# Interface changes in an antibody Fv designed against a RidA family protein

The surface covered by the binder combined charged loops with a helix and a neighbouring strand bearing hydrophobic side chains. The target was a RidA family protein from Actinomycetes, and the binder an antibody Fv. All structures and effects described here were computed, and none came from measurement.

Target sequence: MSSAVTLIRSSSLSDVAEYAYAASAAVGSRLIFLAGACPLNEDGTTAAVGDYAGQAAKAVENMRIALADAGASINDVISTRVLVASSKQKDLGTAWEVVRAAFGDHDVPSTLMGVTVLGYHDQLVEIEAVAAVLDS

Starting design: VH: EVKLEESGGGLVQPGGSMKLSCATSGFDFSKTKMDWVRQSPEKGLEWVAEIKGPDYKSATYYAESVKGRFTISRDDSKRRVYLQMNTLRAEDTGIYYCTGSKRRGPGFKYWGQGTLVTVSA VL: DVVMTQTPLSLPVSLGNQASISCRSSQSLDFGFVSAYLHWYLQKPGQSPKLLIYKVSKRASGVPDRFSGSGSGTDFTLKISRVEAEDLGVYFCSQSQYRPPTFGSGTKLEIK

Backbone model:
Amino acid sequence: MSSAVTLIRSSSLSDVAEYAYAASAAVGSRLIFLAGACPLNEDGTTAAVGDYAGQAAKAVENMRIALADAGASINDVISTRVLVASSKQKDLGTAWEVVRAAFGDHDVPSTLMGVTVLGYHDQLVEIEAVAAVLDS
Amino acid sequence: EVKLEESGGGLVQPGGSMKLSCATSGFDFSKTKMDWVRQSPEKGLEWVAEIKGPDYKSATYYAESVKGRFTISRDDSKRRVYLQMNTLRAEDTGIYYCTGSKRRGPGFKYWGQGTLVTVSA
Amino acid sequence: DVVMTQTPLSLPVSLGNQASISCRSSQSLDFGFVSAYLHWYLQKPGQSPKLLIYKVSKRASGVPDRFSGSGSGTDFTLKISRVEAEDLGVYFCSQSQYRPPTFGSGTKLEIK
């Protein structure tokens, strides 16, 4: 079964990027806009307080659930943005490594940025995602 | 089991030509960038050329010392990489290794056993 | 081109002792939020090079945990906590961050 998402590589841009520089959705695909995945437990508390890697893992888990509820999987994601509450590149790298590993070979176009504060109490990480699927 | 097997080396006179071949198996060749790396006592390990997979339009890159003389190519249907070497010089003498790595991976993950190229009168 | 300088060039060591090999790059390999593309290879006698450590500190498949890598900027180190006879050979550092990728001149590990 063909994916709706095609990752587009560049022969001109730097090889060091850990993401494809672009992706396209197939004609006739359905776009899915996810709310930012936050590291919330079922009871509404923030998981892994003070732990960038742990919060990234929980945010990925919650993103997978949201994708499944929408009839998609992580391989249907076409774009992400990874938001990290920190001014230190080390903390961004800690969160990024977890998110990057979760996507595996599906290295989607992505933005990584540090932010001053995220919306939930004790929140350090948030993952925005867009997906595309072909309904049969 | 990953396998890379170089062939085509041997003795050649300065100014001559030679074509190296690398047969590969055991990995997704189409998603693997391929390189040639050579080794000599004088210069140690030296990168020679790179060819990317078809997702990158099989883009090629060359060391300055071989640019214009060497051509790297690939046949994805046969899972082979080639190095056409023209206008050979004594300083091109060495063991030539076929190497590969998946994108985002280590620079040279897979290595063949090498083929010796000797450029001598 | 980025020049990779290894020290020492020859390293005699007794079995069971620690070995430490230094690699210095002519320009910083600091890259921001991800590990530098600095790798270590071992070439045993009569064999081709084999990947040992990639991206500073990650062990390749099948590499024992007595091998560790560290460093940042221009200074990188490979350590072998307890040298075994099978560790004999020439160790090379390499950077694949900037084109052309380049290699150090090698460190020959010799058992006393």

Binder residues are marked HC (heavy chain) or LC (light chain), and unmarked residues belong to the target. Numbering runs sequentially along each chain, not by an antibody scheme.

## The loop contacts and the helix edge

The first variant combined HC Y56→L + LC F31→R. The tyrosine, in CDR-H2, had rested against R9, and the phenylalanine, in CDR-L1, against V16. The modelled interaction got weaker, and the starting design was kept. The complex could not be placed reliably, leaving the new contacts unknown. Losing aromatic packing or bringing a charge near the nonpolar V16 may have been responsible.

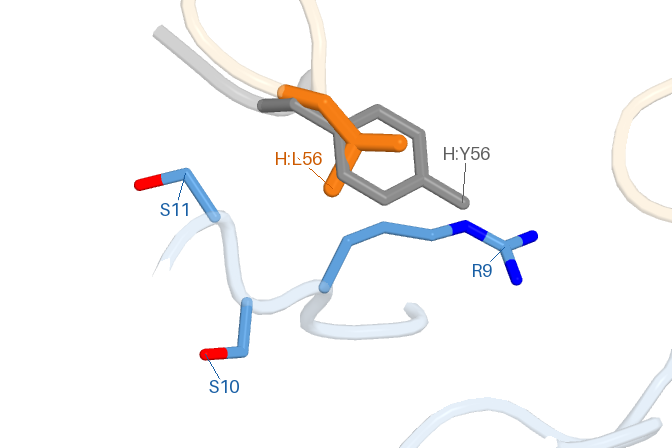
HC Y56→L near R9, S10 and S11, with the old side chain in gray, the new one in orange and target residues in blue. Dashes in these pictures mark polar contacts in a single prediction; the text follows the consensus of the predictions, so the two can differ.

LC G32→T + LC Y37→V altered a CDR-L1 glycine that grazed Q89 and a tyrosine that lay against V16. This variant was predicted to bind far more weakly and was dropped. Again, no dependable binding geometry emerged. Branched threonine may have strained the loop, and valine may have been too short to reach V16, but the effects could not be separated.

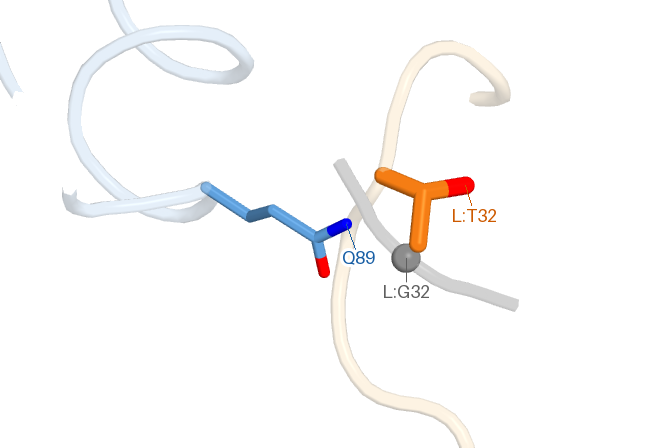
LC G32→T beside target Q89.

In LC K58→Y + LC Q97→M, the CDR-L2 lysine had formed a salt bridge with E97 on the helix, while the CDR-L3 glutamine had only brushed V16. Predicted binding was essentially unchanged, so the starting design remained the best so far. The tyrosine hydrogen-bonded to E97, perhaps compensating for the lost bridge, and the methionine stayed at the margin of V16.

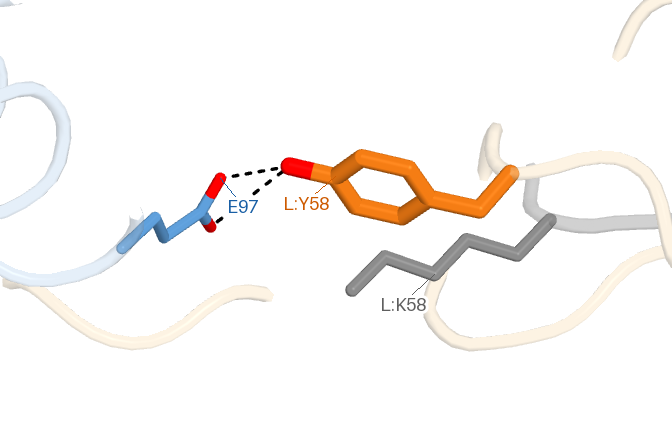
LC K58→Y beside target E97.

LC Y37→R + LC Q97→M replaced the tyrosine lying against V16 and the glutamine at its margin. The modelled interaction got stronger, and both changes were carried forward. Arginine preserved the V16 packing and added hydrogen bonds to the backbone of D15 and V16, whereas methionine again made little contact. Nearby, LC V34 gained packing against V16, and LC S35 a hydrogen bond to E97. Arginine's aliphatic stem and hydrogen-donating tip plausibly suited this loop, although the variant did not isolate its contribution.

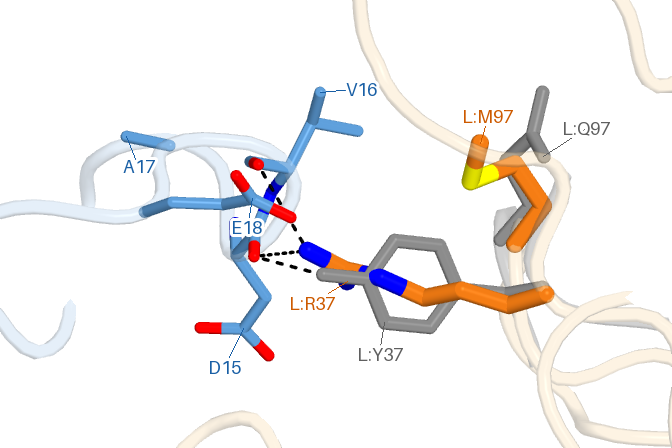
LC Y37→R + LC Q97→M with target D15, V16, A17 and E18.

## The hydrophobic patch and the CDR-H3 contacts

HC A59→W + LC F33→L changed a CDR-H2 alanine that scarcely reached S11 and a phenylalanine seated against L92, G93, W96 and L112. The variant was predicted to bind more weakly than the best design so far and was set aside. Tryptophan spread over R9, S10 and S11, and HC Y56 gained a hydrogen bond to R9, but leucine retained only L112. HC R103 also lost its packing against R9, and LC K55 its salt bridge to E18. The added contacts apparently did not make up for these losses.

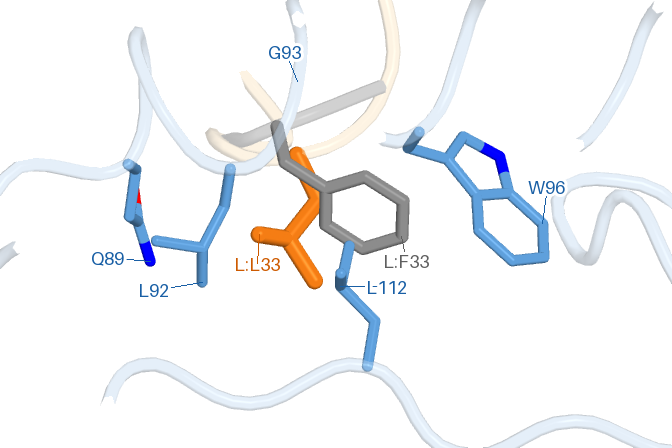
LC F33→L with target Q89, L92, G93, W96 and L112.

Next came HC R104→N + LC V34→L. The CDR-H3 arginine had lain against E18 and formed a salt bridge with D107, close to the positive R9 and R100; the valine had contacted V16. This pair was predicted to bind more tightly and joined the best design so far. Asparagine kept the E18 contact and hydrogen-bonded to D107, while leucine settled against E18. Relief of charge repulsion, improved packing by the larger leucine, or both could explain the gain.

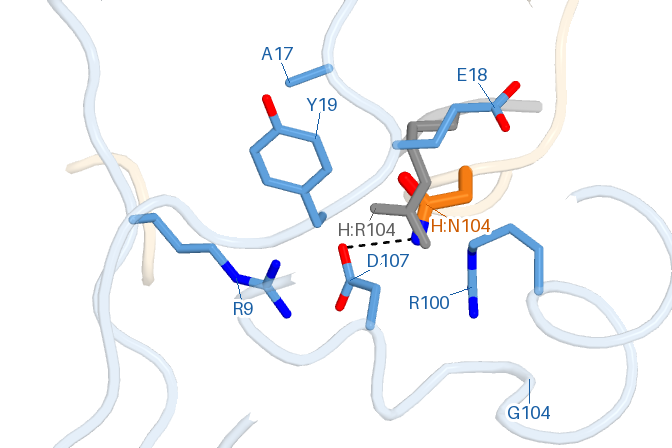
HC R104→N amid target residues including R9, E18, R100 and D107.

LC F33→R + LC L34→K placed positive charges where phenylalanine had covered the patch around W96 and leucine had met E18. The modelled interaction got much weaker, and neither change was kept. Arginine reached only L112, and lysine lay against E18 without forming a salt bridge. The pair probably paid to strip water from charged groups while giving up nonpolar contact with the helix.

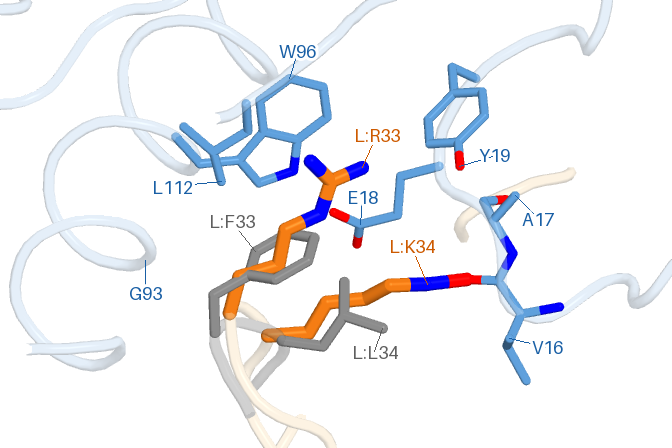
LC F33→R + LC L34→K with target residues including E18, G93, W96 and L112.

LC F33→S + LC K55→N exchanged the same phenylalanine together with a CDR-L2 lysine that had been salt-bridged to E18. Predicted binding was far weaker, and the variant was discarded. Serine contacted Q89 and L92 but not G93, W96 or L112, and asparagine found no lasting partner. The packing of LC L34 against E18 also disappeared, as did the hydrogen bonds from LC S35 to E97 and from LC R37 to the D15 backbone. This suggested a wider loosening of the light chain's hold.

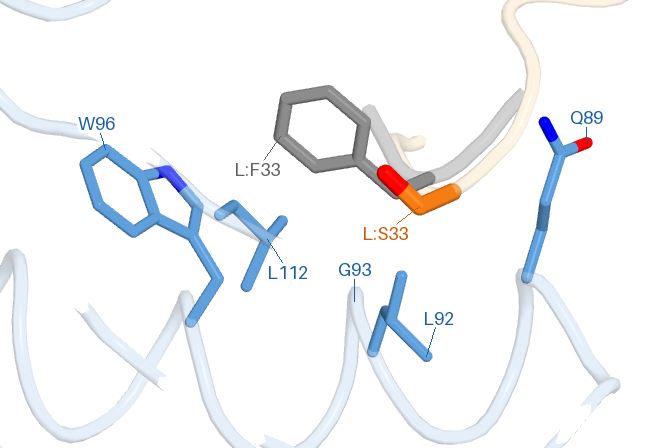
LC F33→S with target Q89, L92, G93, W96 and L112.

## The loops around R9, V16 and D105

HC K31→R + LC F31→L involved a CDR-H1 lysine with no persistent target contact and a phenylalanine that by then only skimmed V16. The modelled interaction stayed about the same, and the changes were not adopted. Arginine just reached D105, while leucine rested against V16. An aromatic ring therefore seemed dispensable at LC position 31, at least in this pairing.

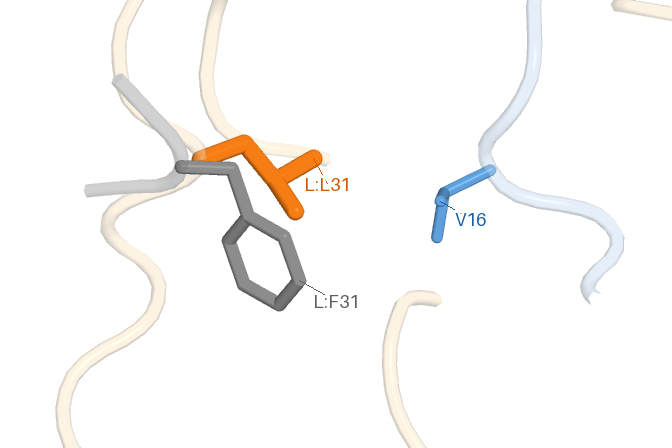
LC F31→L beside target V16.

In HC Y56→D + HC N104→S, the tyrosine had leaned on R9, and the asparagine had contacted E18 and hydrogen-bonded to D107. There was little difference in predicted binding, so the best design so far stood. Aspartate made only glancing contact with R9, and serine with A17 and E18. The thinner contacts did not explain why the prediction held.

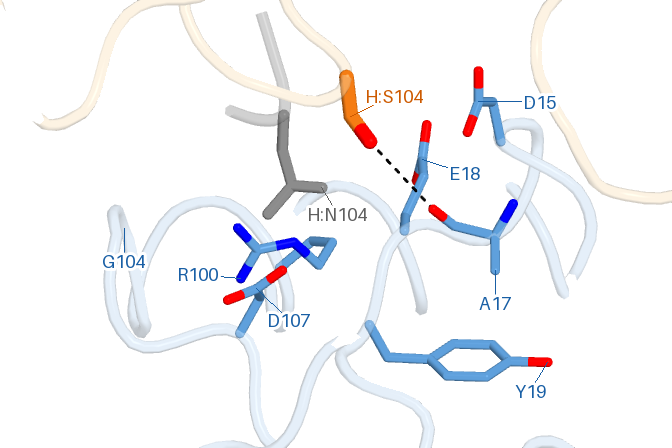
HC N104→S amid target residues including A17, E18, R100 and D107.

## CDR-L1 between the helix and the acidic loop

The single change LC S35→V removed a hydroxyl that had hydrogen-bonded to E97. The modelled interaction got stronger, and the valine was retained. It packed against E97, while new salt bridges joined LC K55 to E97 and HC D55 to R9. Valine may have covered the nonpolar part of the glutamate while freeing its carboxylate for the lysine. The heavy-chain bridge suggested a small shift in how the whole Fv sat.

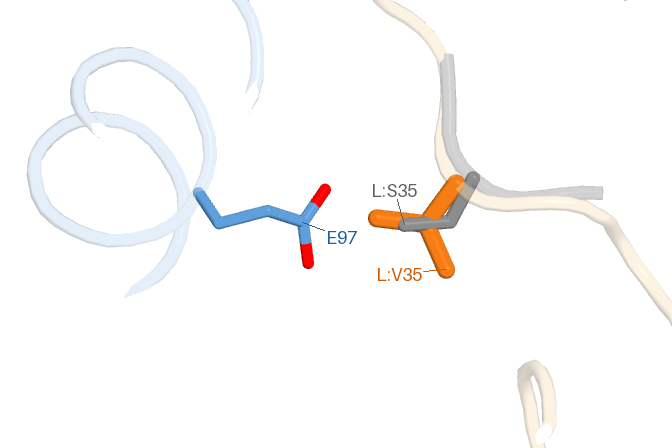
LC S35→V beside target E97.

LC R37→V replaced an arginine that had hydrogen-bonded to the D15 and V16 backbone, lain against V16 and formed a salt bridge with E18. This variant was predicted to bind more weakly, so the arginine stayed. Valine made no stable contact. HC D55 also lost its hold on R9, and HC R103 traded a backbone hydrogen bond to D105 for one to A17. Because the change was made alone, it supported the inference that this position needed reach and benefited from a polar tip.

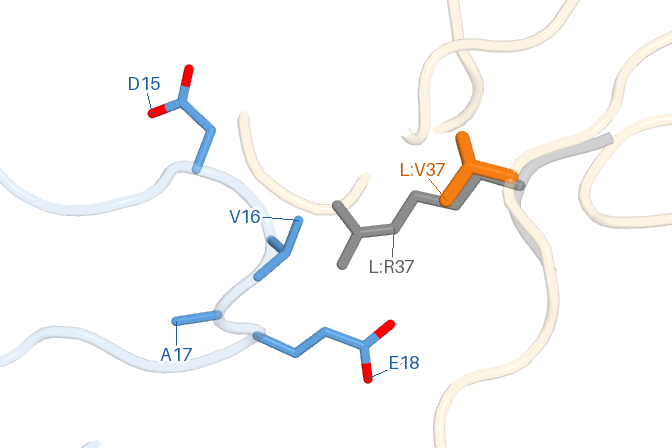
LC R37→V with target D15, V16, A17 and E18.

LC G32→Y put a large ring on the glycine that had grazed Q89. The modelled interaction got far weaker, and glycine was kept. Tyrosine did pack against Q89, and HC K102 gained contact with D105, so the contacts did not account for the loss. The loop may have needed a backbone conformation that only glycine adopts readily, which would also fit the earlier variant containing threonine here.

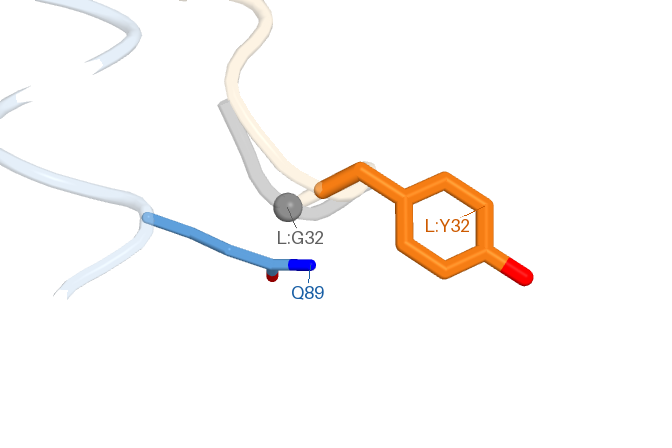
LC G32→Y beside target Q89.

HC D55→T + LC F33→W changed an aspartate that had packed and paired its charge with R9, along with the phenylalanine on the hydrophobic patch. The variant was predicted to bind much more weakly and was not taken forward. Threonine hardly reached R9. Tryptophan contacted Q89, W96 and L112 but missed L92 and G93. HC R103 moved from R9 toward the similarly positive R100 and exchanged its backbone hydrogen bond to D105 for a salt bridge. A poorer fit of the larger ring and the lost R9 bridge were both plausible causes.

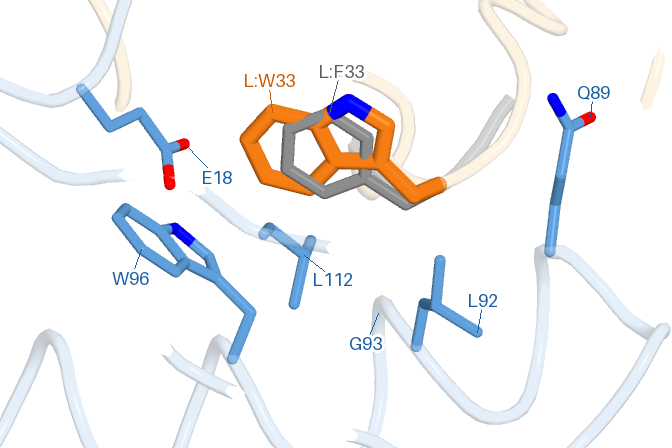
LC F33→W with target residues including Q89, L92, G93, W96 and L112.

## The interface as a whole

The best design overall carried HC R104→N + LC V34→L + LC S35→V + LC Y37→R + LC Q97→M. It was predicted to bind far more tightly than the starting design, and its interface was modelled with confidence.

Final design: VH: EVKLEESGGGLVQPGGSMKLSCATSGFDFSKTKMDWVRQSPEKGLEWVAEIKGPDYKSATYYAESVKGRFTISRDDSKRRVYLQMNTLRAEDTGIYYCTGSKRNGPGFKYWGQGTLVTVSA VL: DVVMTQTPLSLPVSLGNQASISCRSSQSLDFGFLVARLHWYLQKPGQSPKLLIYKVSKRASGVPDRFSGSGSGTDFTLKISRVEAEDLGVYFCSQSMYRPPTFGSGTKLEIK

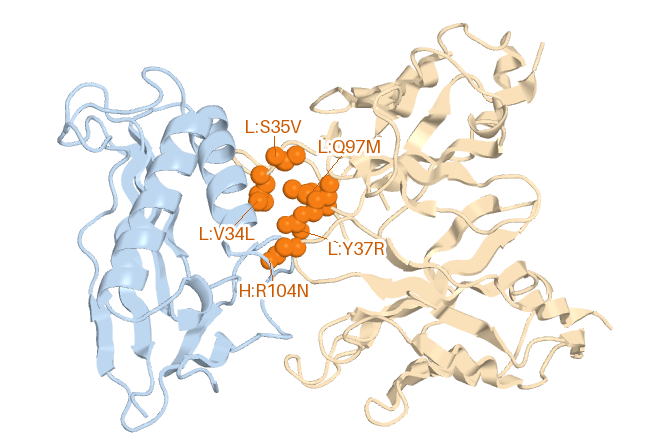
The whole final complex, with the target in pale blue, the binder in pale orange and side chains that differ from the start as orange spheres.

On the helix side, the predictions favored LC F33 over the patch formed by L92, G93, W96 and L112, with LC G32 beside it. Every variant replacing that phenylalanine had weaker predicted binding, although each carried a second change. At E97, they favored nonpolar LC V35 over serine, with LC K55 and LC K58 supplying salt bridges.

Along the acidic loop, the predictions favored a long hydrogen-bond donor, LC R37, reaching D15, V16 and E18. Nonpolar LC F31 and LC L34 provided packing, while HC K52 and LC R99 paired with D15. Among the mixed charges facing the heavy chain, the preferred design paired HC D55 with R9, HC K102 with D105 and HC R103 with D107, and kept HC position 104 neutral and polar.

The predictions argued against bulk at LC position 32 and a short side chain at LC position 37. More tentatively, they argued against disturbing the phenylalanine on the hydrophobic patch or placing an extra positive charge between R9 and R100.